Side-chain edits in a minibinder against a methylated-DNA–protein-cysteine methyltransferase

Target, from Bacteroidota: MESLLYTHLETEVGLLEIEASDEALTRVSFLFEDAPQKVSSTPLLEEAKSQFKAYFNSRLQSFDLPMEWSGTDFQKSVWQQLMDIPFGHTTSYGALAARLGDPKTVRAVGSANGKNPLAIIVPCHRVIGSAGQLVGYAGGLHRKKWLLQFEARQLSGQMSIF

Starting binder, 82 residues: MEITKEEFRRIFEKASEEMDEWMEENPGFSEEEFVEKAKELAEKHGGEPSLYGSIASAVEIGGPSDDEIEFILEEIRERERQ

Predicted structure:
């Protein structure tokens, strides 16, 4: 029987709840008004907190943490493509659908992007409309905007799209 | 701008319905054709040029939530004040 354990981290974009099994992270989400889950301290959860702290302090641009994704094969294929979007860069929903081999799936790609179980680590915030507009983020568009601006500021000389 | 959340949703839903019909009628569309169609539908239904980008992006993914619409509209209003 697999137990899920939790920890939390205050960040510039609010309180993150980090959920893990003994072996892998299973969910990272923003807490809004819900009561936090009971906190545990495991080597995995402490390492995850350490990497998130490094990310928000501009010392880490890509995460190295074990993950276990729950979802359909299609959803996982979308989330895998997200992992290839570099820090400070963006792509469009249409470009993702085309890379997955079928432009007709763009709406399903948007849905899968919004169902990303691991905020920030799986960088769904880096997917935007083809005209550069922000139109969907499970953590709220203000957090998406903040994350994109934060990442862009770390890249010297680049103009913010937002 | 005086566009309400409800008016944005109405415009987006109308544009999205036409996008869905176009996708069914044109099953071999390219990414470029999809993006161009979203822009065309946003211009057709959007009323004001300040809405076009946001409507087109909403059409691409099948719509923002009500809270996201409110954020989008405030971003547009802020941009217009500058």
């Amino acid at each position: 029987m697999e137990s899920l354990l939790y920890t939390h981290l205050e960040t510039e974009v609010g309180l993150l709840e980090i959920e893990a099994s003994d072996e892998a992270l299973t969910r990272v989400s923003f807490l809004f008004e819900d009561a936090p889950q009971k906190v545990s301290s495991t080597p995995l959860l402490e390492e995850a907190k350490s990497q998130f702290k490094a990310y928000f302090n501009s010392r880490l641009q890509s995460f190295d943490l074990p993950m276990e994704w729950s979802g359909t094969d299609f959803q996982k294929s979308v989330w895998q493509q997200l992992m290839d979007i570099p820090f400070g860069h963006t792509t469009s929903y249409g470009a993702l659908a085309a890379r997955l081999g079928d432009p007709k799936t763009v709406r399903a790609v948007g849905s899968a992007n919004g169902k990303n179980p691991l905020a920030i680590i799986v960088p769904c915030h880096r997917v935007i409309g083809s005209a550069g507009q922000l139109v969907g983020y499970a953590g709220g568009l203000h957090r998406k905007k903040w994350l994109l601006q934060f990442e862009a500021r770390q890249l010297s000389g680049q103009m913010s799209i937002f | 701008m005086e566009i309400t959340k409800e008016e944005f949703r109405r415009i987006f839903e109308k544009a999205s319905e036409e996008m869905d019909e176009w996708m069914e009628e044109n099953p071999g569309f390219s990414e470029e054709e999809f993006v161009e169609k979203a822009k065309e539908l946003a211009e057709k239904h959007g009323g004001e040029p300040s809405l076009y980008g946001s409507i087109a992006s909403a059409v691409e993914i099948g719509g923002p939530s009500d809270d996201e619409i409110e954020f989008i509209l405030e971003e547009i209003r802020e941009r217009e004040r500058q």

The site combines helical target residues, including Tyr93, Arg107, Leu141, His142 and Lys145, with loops at Pro103–Lys104 and Gly129–Tyr137. Throughout, residues numbered above 90 are the target's and the rest are the binder's. All structures and effects on binding are computational predictions, not measurements. Each variant is built on, and compared with, the incumbent, the best design so far.

The first variant has alanine in place of Phe71, which rests against Leu141 and His142 from helix 4. The predicted affinity trails that of the starting design. No reliable binding pose emerges, perhaps because a methyl group cannot cover the surface the ring did.

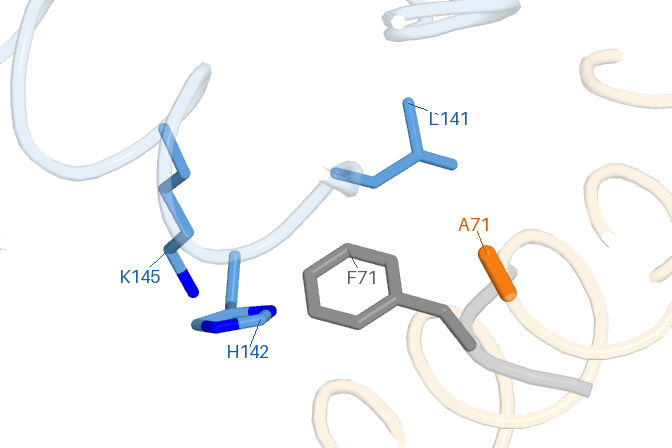
Alanine in place of Phe71 near Leu141, His142 and Lys145, with the old side chain gray, the new one orange and target residues blue. Only one of the repeated predictions is pictured each time, with dashes for its possible hydrogen bonds; the text counts only contacts that most of the models share.

One helical turn along, Glu75 forms a salt bridge with Lys145. Once leucine is introduced there, the design becomes a weaker predicted binder. Its placement on the target is uncertain, and losing the charge pair is a plausible cause.

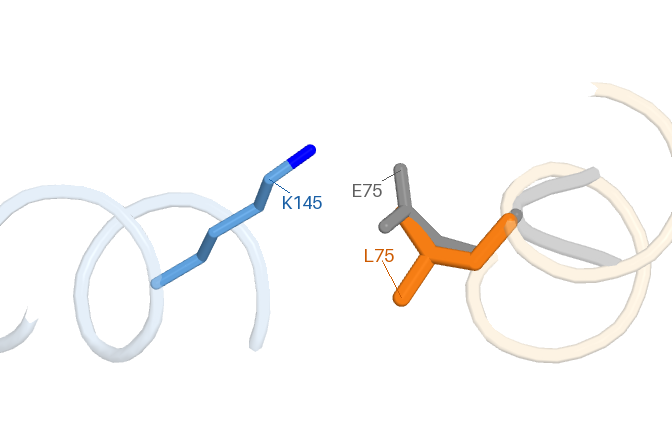
Leucine in place of Glu75, near Lys145.

Ser57, in helix 3, lies against Val135. With valine in its place, the modelled interaction weakens. Again no dependable pose results; a branched side chain may be too bulky so close to the target loop.

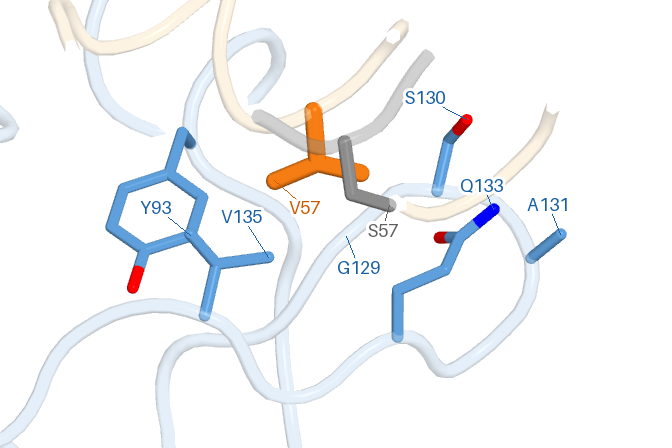
Valine in place of Ser57, near Gly129, Gln133 and Val135.

Also in helix 3, Gly53 grazes Ala131 and Gln133, and Ser54 grazes Gln133 and Val135. The predicted affinity conferred by proline in place of Gly53 and valine in place of Ser54 exceeds the incumbent's, and both are kept. Each now sits against Gln133. Added nonpolar contact or a stiffer backbone could be responsible, though the edits' shares cannot be separated.

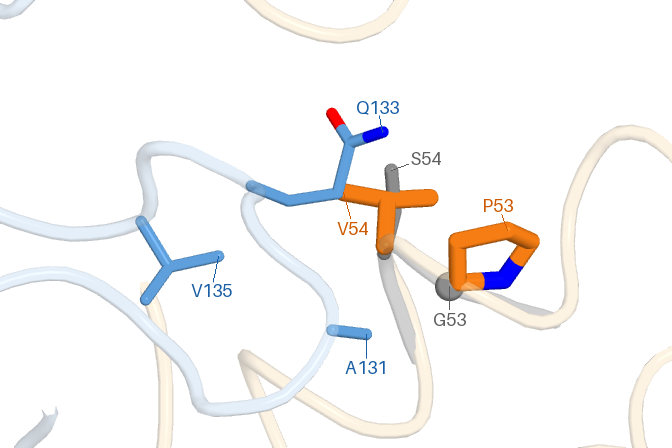
Proline in place of Gly53 and valine in place of Ser54, near Ala131, Gln133 and Val135.

Next come lysine in place of Glu17, which has no lasting target contact, and tyrosine in place of Ile61, which meets Tyr93 and Val135 from helix 3. The design becomes a weaker predicted binder. Lys17 stays clear of the target, while Tyr61 additionally reaches Gly110 and Gly136. Ser16 gains a hydrogen bond to Arg107, but the Glu60 backbone loses its own, suggesting a shifted fit.

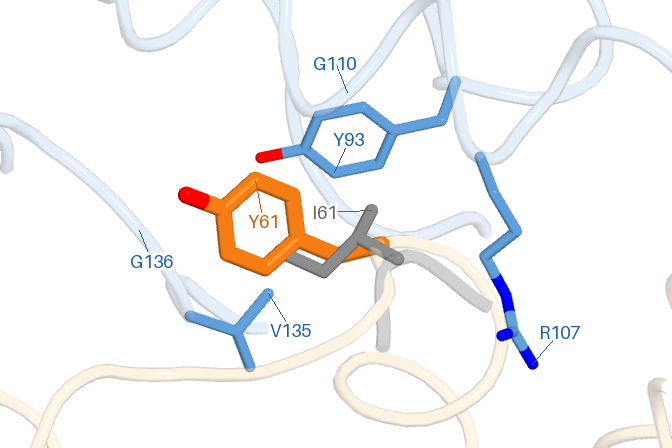
Tyrosine in place of Ile61, near Tyr93, Gly110, Val135 and Gly136.

When tyrosine in place of Ile61 is introduced alone, the computed interaction weakens, so the decline does not require Lys17. The ring makes the same contacts, and Glu60 no longer nestles against Ser130. In this background, the extra bulk may disturb its neighbor.

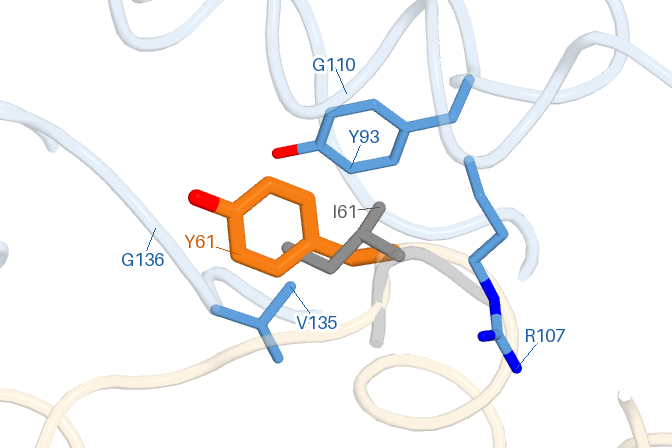
Tyrosine in place of Ile61, near Tyr93, Arg107 and Val135.

Val54 leans on Gln133. The predicted affinity conferred by asparagine in its place exceeds the incumbent's, and the edit is retained. Asn54 preserves the contact and adds a hydrogen bond, so pairing amide with amide probably helps. In helix 2, Glu31 also trades a hydrogen bond to the Ala95 backbone for bonds to Ser92 and Ser130.

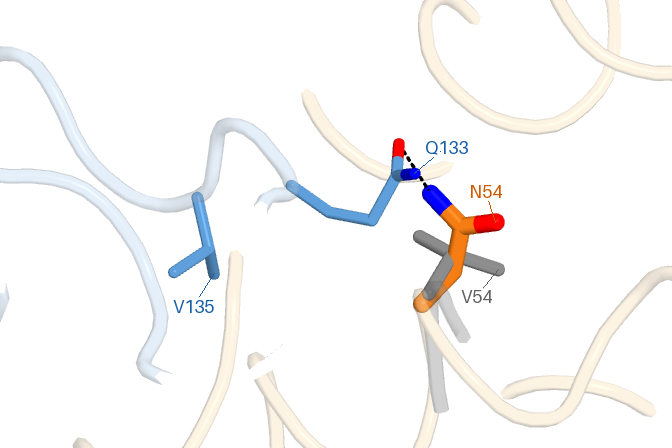
Asparagine in place of Val54, near Gln133 and Val135.

The following variant has tyrosine in place of Ile61, which now touches Tyr93, Gly110 and Val135, and threonine in place of Ser65, a loop residue with no stable target contact. The design becomes a tighter predicted binder and the new incumbent. Tyr61 extends to Gly136, Thr65 remains off the target, and Glu24 gains a salt bridge with Lys104. Tyrosine's changed fortunes could reflect Asn54, Thr65 or both.

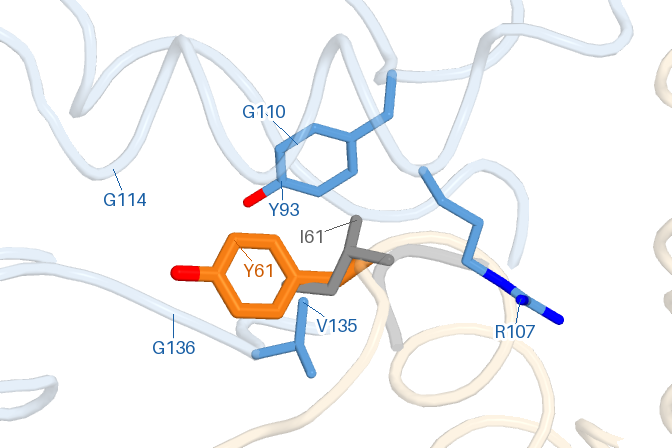
Tyrosine in place of Ile61, near Tyr93, Gly110, Val135 and Gly136.

Proline in place of Phe29, glycine in place of Pro53, valine in place of Asn54 and aspartate in place of Glu68 are tested together. The loop residue Phe29 covers Pro103 and Lys104; Pro53 and Asn54 engage Gln133; Glu68, in helix 4, touches Gly136 and Leu141 and hydrogen-bonds to the Tyr137 backbone. The modelled interaction weakens sharply. Pro29 and Gly53 hardly reach the target, Val54 lacks the hydrogen bond, and the shorter Asp68 retains only Leu141. These losses probably add up.

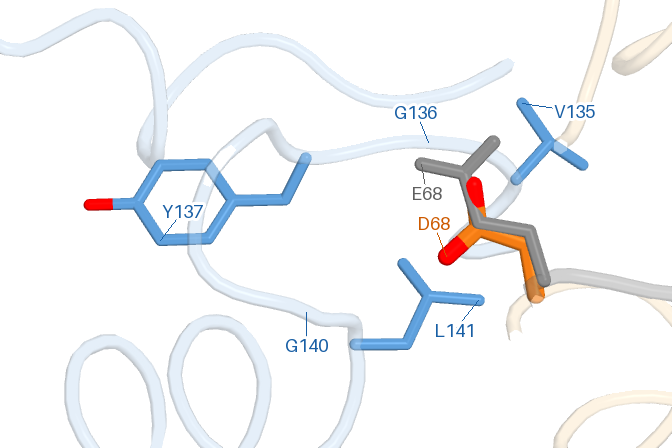
Aspartate in place of Glu68, near Gly136, Tyr137 and Leu141.

Another variant has threonine in place of Ile3 and alanine in place of Gly47, both in loops, with aspartate in place of Glu70 and valine in place of Ile76 in helix 4. None of these positions steadily touches the target. The predicted affinity exceeds the incumbent's, and all are carried forward. The new residues also stay off the target. Glu68 gains a hydrogen bond to the Gly136 backbone while other contacts lapse, leaving the improvement largely unexplained.

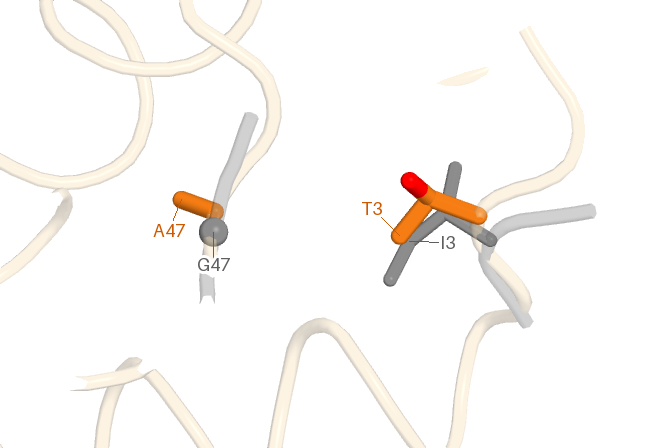
Threonine in place of Ile3 and alanine in place of Gly47, with no target residue close enough to draw.

Glutamate in place of both Pro53 and Phe71 is combined with valine in place of Ile72 and aspartate in place of Glu75. The outgoing residues contact Gln133 (Pro53), Leu141 (Phe71, Ile72), His142 (Phe71) and Lys145 (Phe71, Glu75). The design becomes a much weaker predicted binder. Glu53 meets Ala131 and Gln133, Glu71 hydrogen-bonds to the Leu141 and His142 backbone, and Asp75 keeps the salt bridge, but Val72 only brushes the target. The polar bonds may not compensate for lost hydrophobic cover on Leu141.

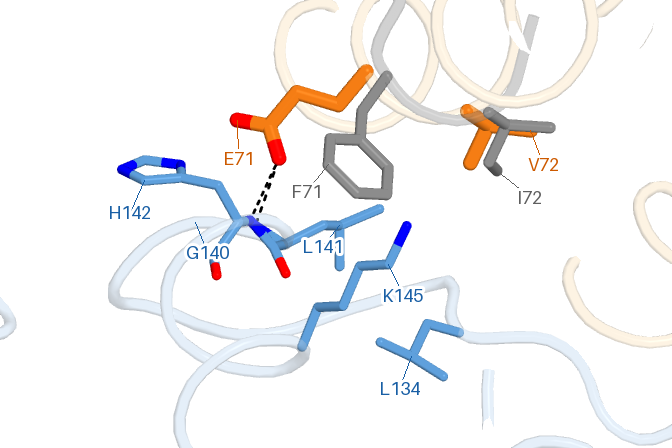
Glutamate in place of Phe71 and valine in place of Ile72, near Leu141, His142 and Lys145.

Ser57 now touches Gln133, and Ile72 touches Leu141. Once valine in place of Ser57 and leucine in place of Ile72 are introduced, the computed interaction weakens greatly. Val57 contacts Gly129, Gln133 and Val135, but Asn54 loses Gln133 and Leu72 leaves Leu141. Crowding at 57 and a shape mismatch at 72 are both plausible.

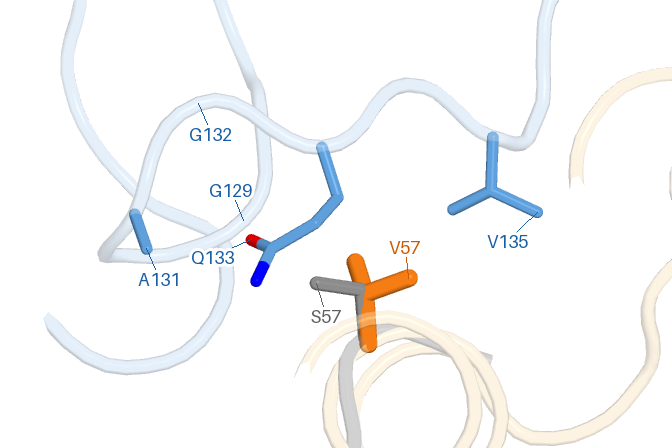
Valine in place of Ser57, near Gly129, Gln133 and Val135.

The next variant has proline in place of both Glu31 and Tyr61, glycine in place of Pro53 and serine in place of Asn54. Glu31 hydrogen-bonds to Ser92 and Ser130, Pro53 and Asn54 hold Gln133, and Tyr61 spans Tyr93, Gly110, Val135 and Gly136. The predicted affinity trails the incumbent's. Pro31 touches only Gly94, Pro61 keeps Tyr93 and Val135, and Gly53 and Ser54 make only glancing contact. New bonds from Ser57 to the target backbone apparently do not offset this.

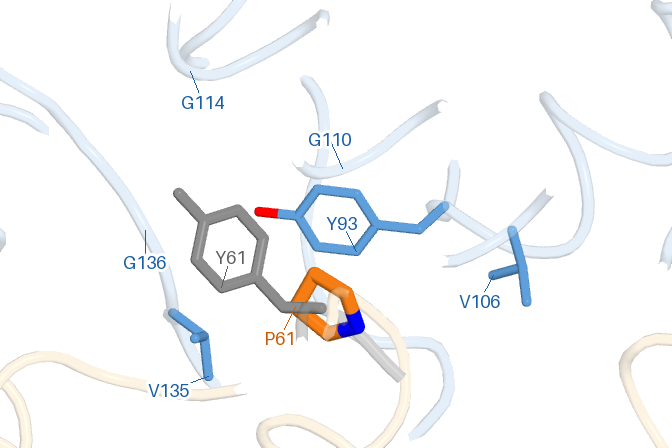
Proline in place of Tyr61, near Tyr93, Gly110 and Val135.

Isoleucine in place of Met19, which skims Arg107, accompanies proline in place of Phe29, valine in place of Pro53 and tyrosine in place of Phe71, at the Pro103, Gln133 and Leu141 contacts respectively. The design becomes a far weaker predicted binder. Ile19 remains marginal, Val53 meets Ala131 and Gln133, Tyr71 loses Lys145, and Pro29 largely uncovers Pro103 and Lys104. Both variants carrying Pro29 fare much worse, which casts suspicion on it without isolating it.

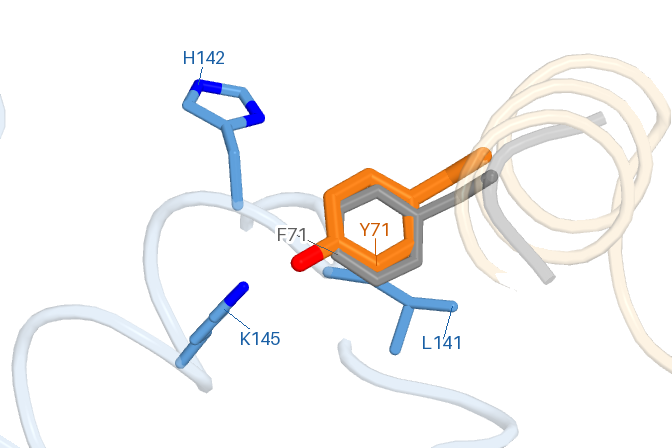
Tyrosine in place of Phe71, near Leu141, His142 and Lys145.

Glutamate in place of Pro27, lysine in place of Val35, serine in place of Pro53 and arginine in place of Tyr61 come together. Pro27 has no persistent contact, Val35 meets Ser130 and Ala131, Pro53 meets Gln133, and Tyr61 stretches from Tyr93 to Gly136. The modelled interaction persists essentially unaltered, and the incumbent stays. Glu27 grazes Lys104, Lys35 keeps Ala131, Ser53 keeps Gln133, and Arg61 reproduces the tyrosine's contacts. Its long chain and flat tip may stand in for the ring.

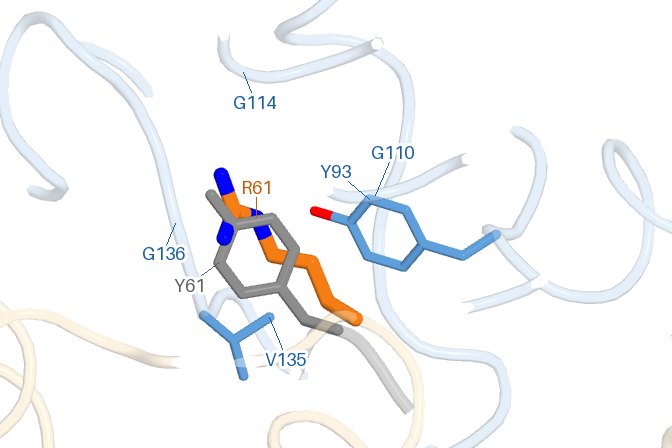
Arginine in place of Tyr61, near Tyr93, Gly110, Val135 and Gly136.

Threonine in place of Ser16 and isoleucine in place of Pro27, positions with little or no contact, join glutamine in place of Ser57, beside Gln133, and valine in place of Tyr61, beside Tyr93 and Val135. The predicted affinity falls far below the incumbent's. No trustworthy pose is available to explain this, although enlarging residue 57 again accompanies a decline.

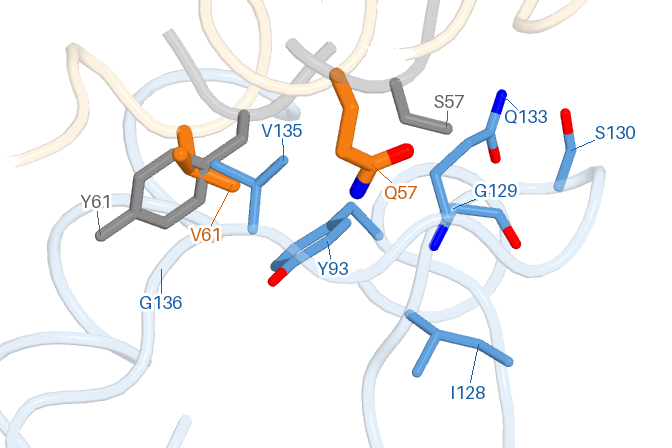
Glutamine in place of Ser57 and valine in place of Tyr61, near Tyr93, Gln133 and Val135.

Phe71 lies on Leu141, His142 and Lys145, and Glu75 pairs with that lysine. Once methionine in place of Phe71 and valine in place of Glu75 are introduced, the design becomes a much weaker predicted binder. Met71 keeps Leu141 and His142, but neither new residue holds Lys145. As with leucine at 75, the missing salt bridge is a likely contributor.

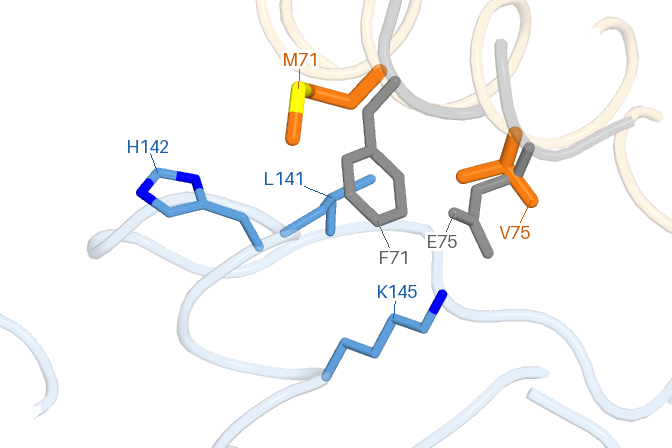
Methionine in place of Phe71 and valine in place of Glu75, near Leu141, His142 and Lys145.

The best design carries Thr3, Ala47, Pro53, Asn54, Tyr61, Thr65, Asp70 and Val76. Its interface is confidently modelled, and it is predicted to bind far better than the start.

Final binder: METTKEEFRRIFEKASEEMDEWMEENPGFSEEEFVEKAKELAEKHGAEPSLYPNIASAVEYGGPTDDEIDFILEEVRERERQ

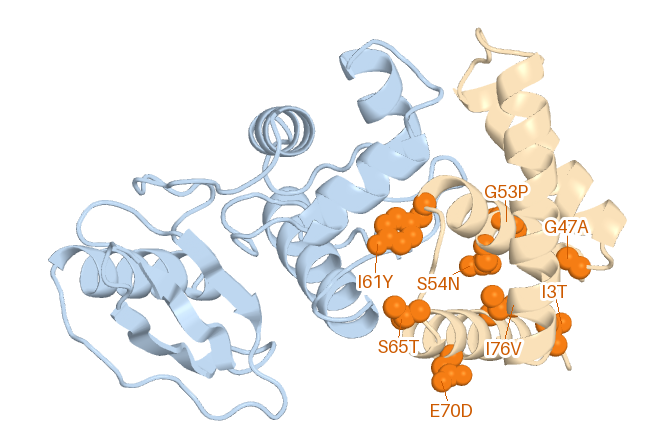
The final complex, with the target pale blue, the binder pale orange and side chains that differ from the start as orange spheres.

The predictions favor Phe71 against Leu141 and His142, Glu75 opposite Lys145, and an amide at 54 with a small residue at 57 beside Gln133. Position 61 accommodates tyrosine, or possibly arginine, across Tyr93 and Val135, although the outcome depends on context. Support for Phe29 on Pro103 and Lys104, Pro53 on Gln133, Glu31 at Ser92 and Ser130, Glu68 at the Gly136–Tyr137 backbone and Ile72 on Leu141 comes only from combined edits. Asp20 and Glu24, which pair with Arg107 and Lys104, and Glu60, which hydrogen-bonds to Ser130, also carry the modelled interface but are untested. The predictions disfavor removing the ring at 71, losing the charge at 75 and adding bulk at 57.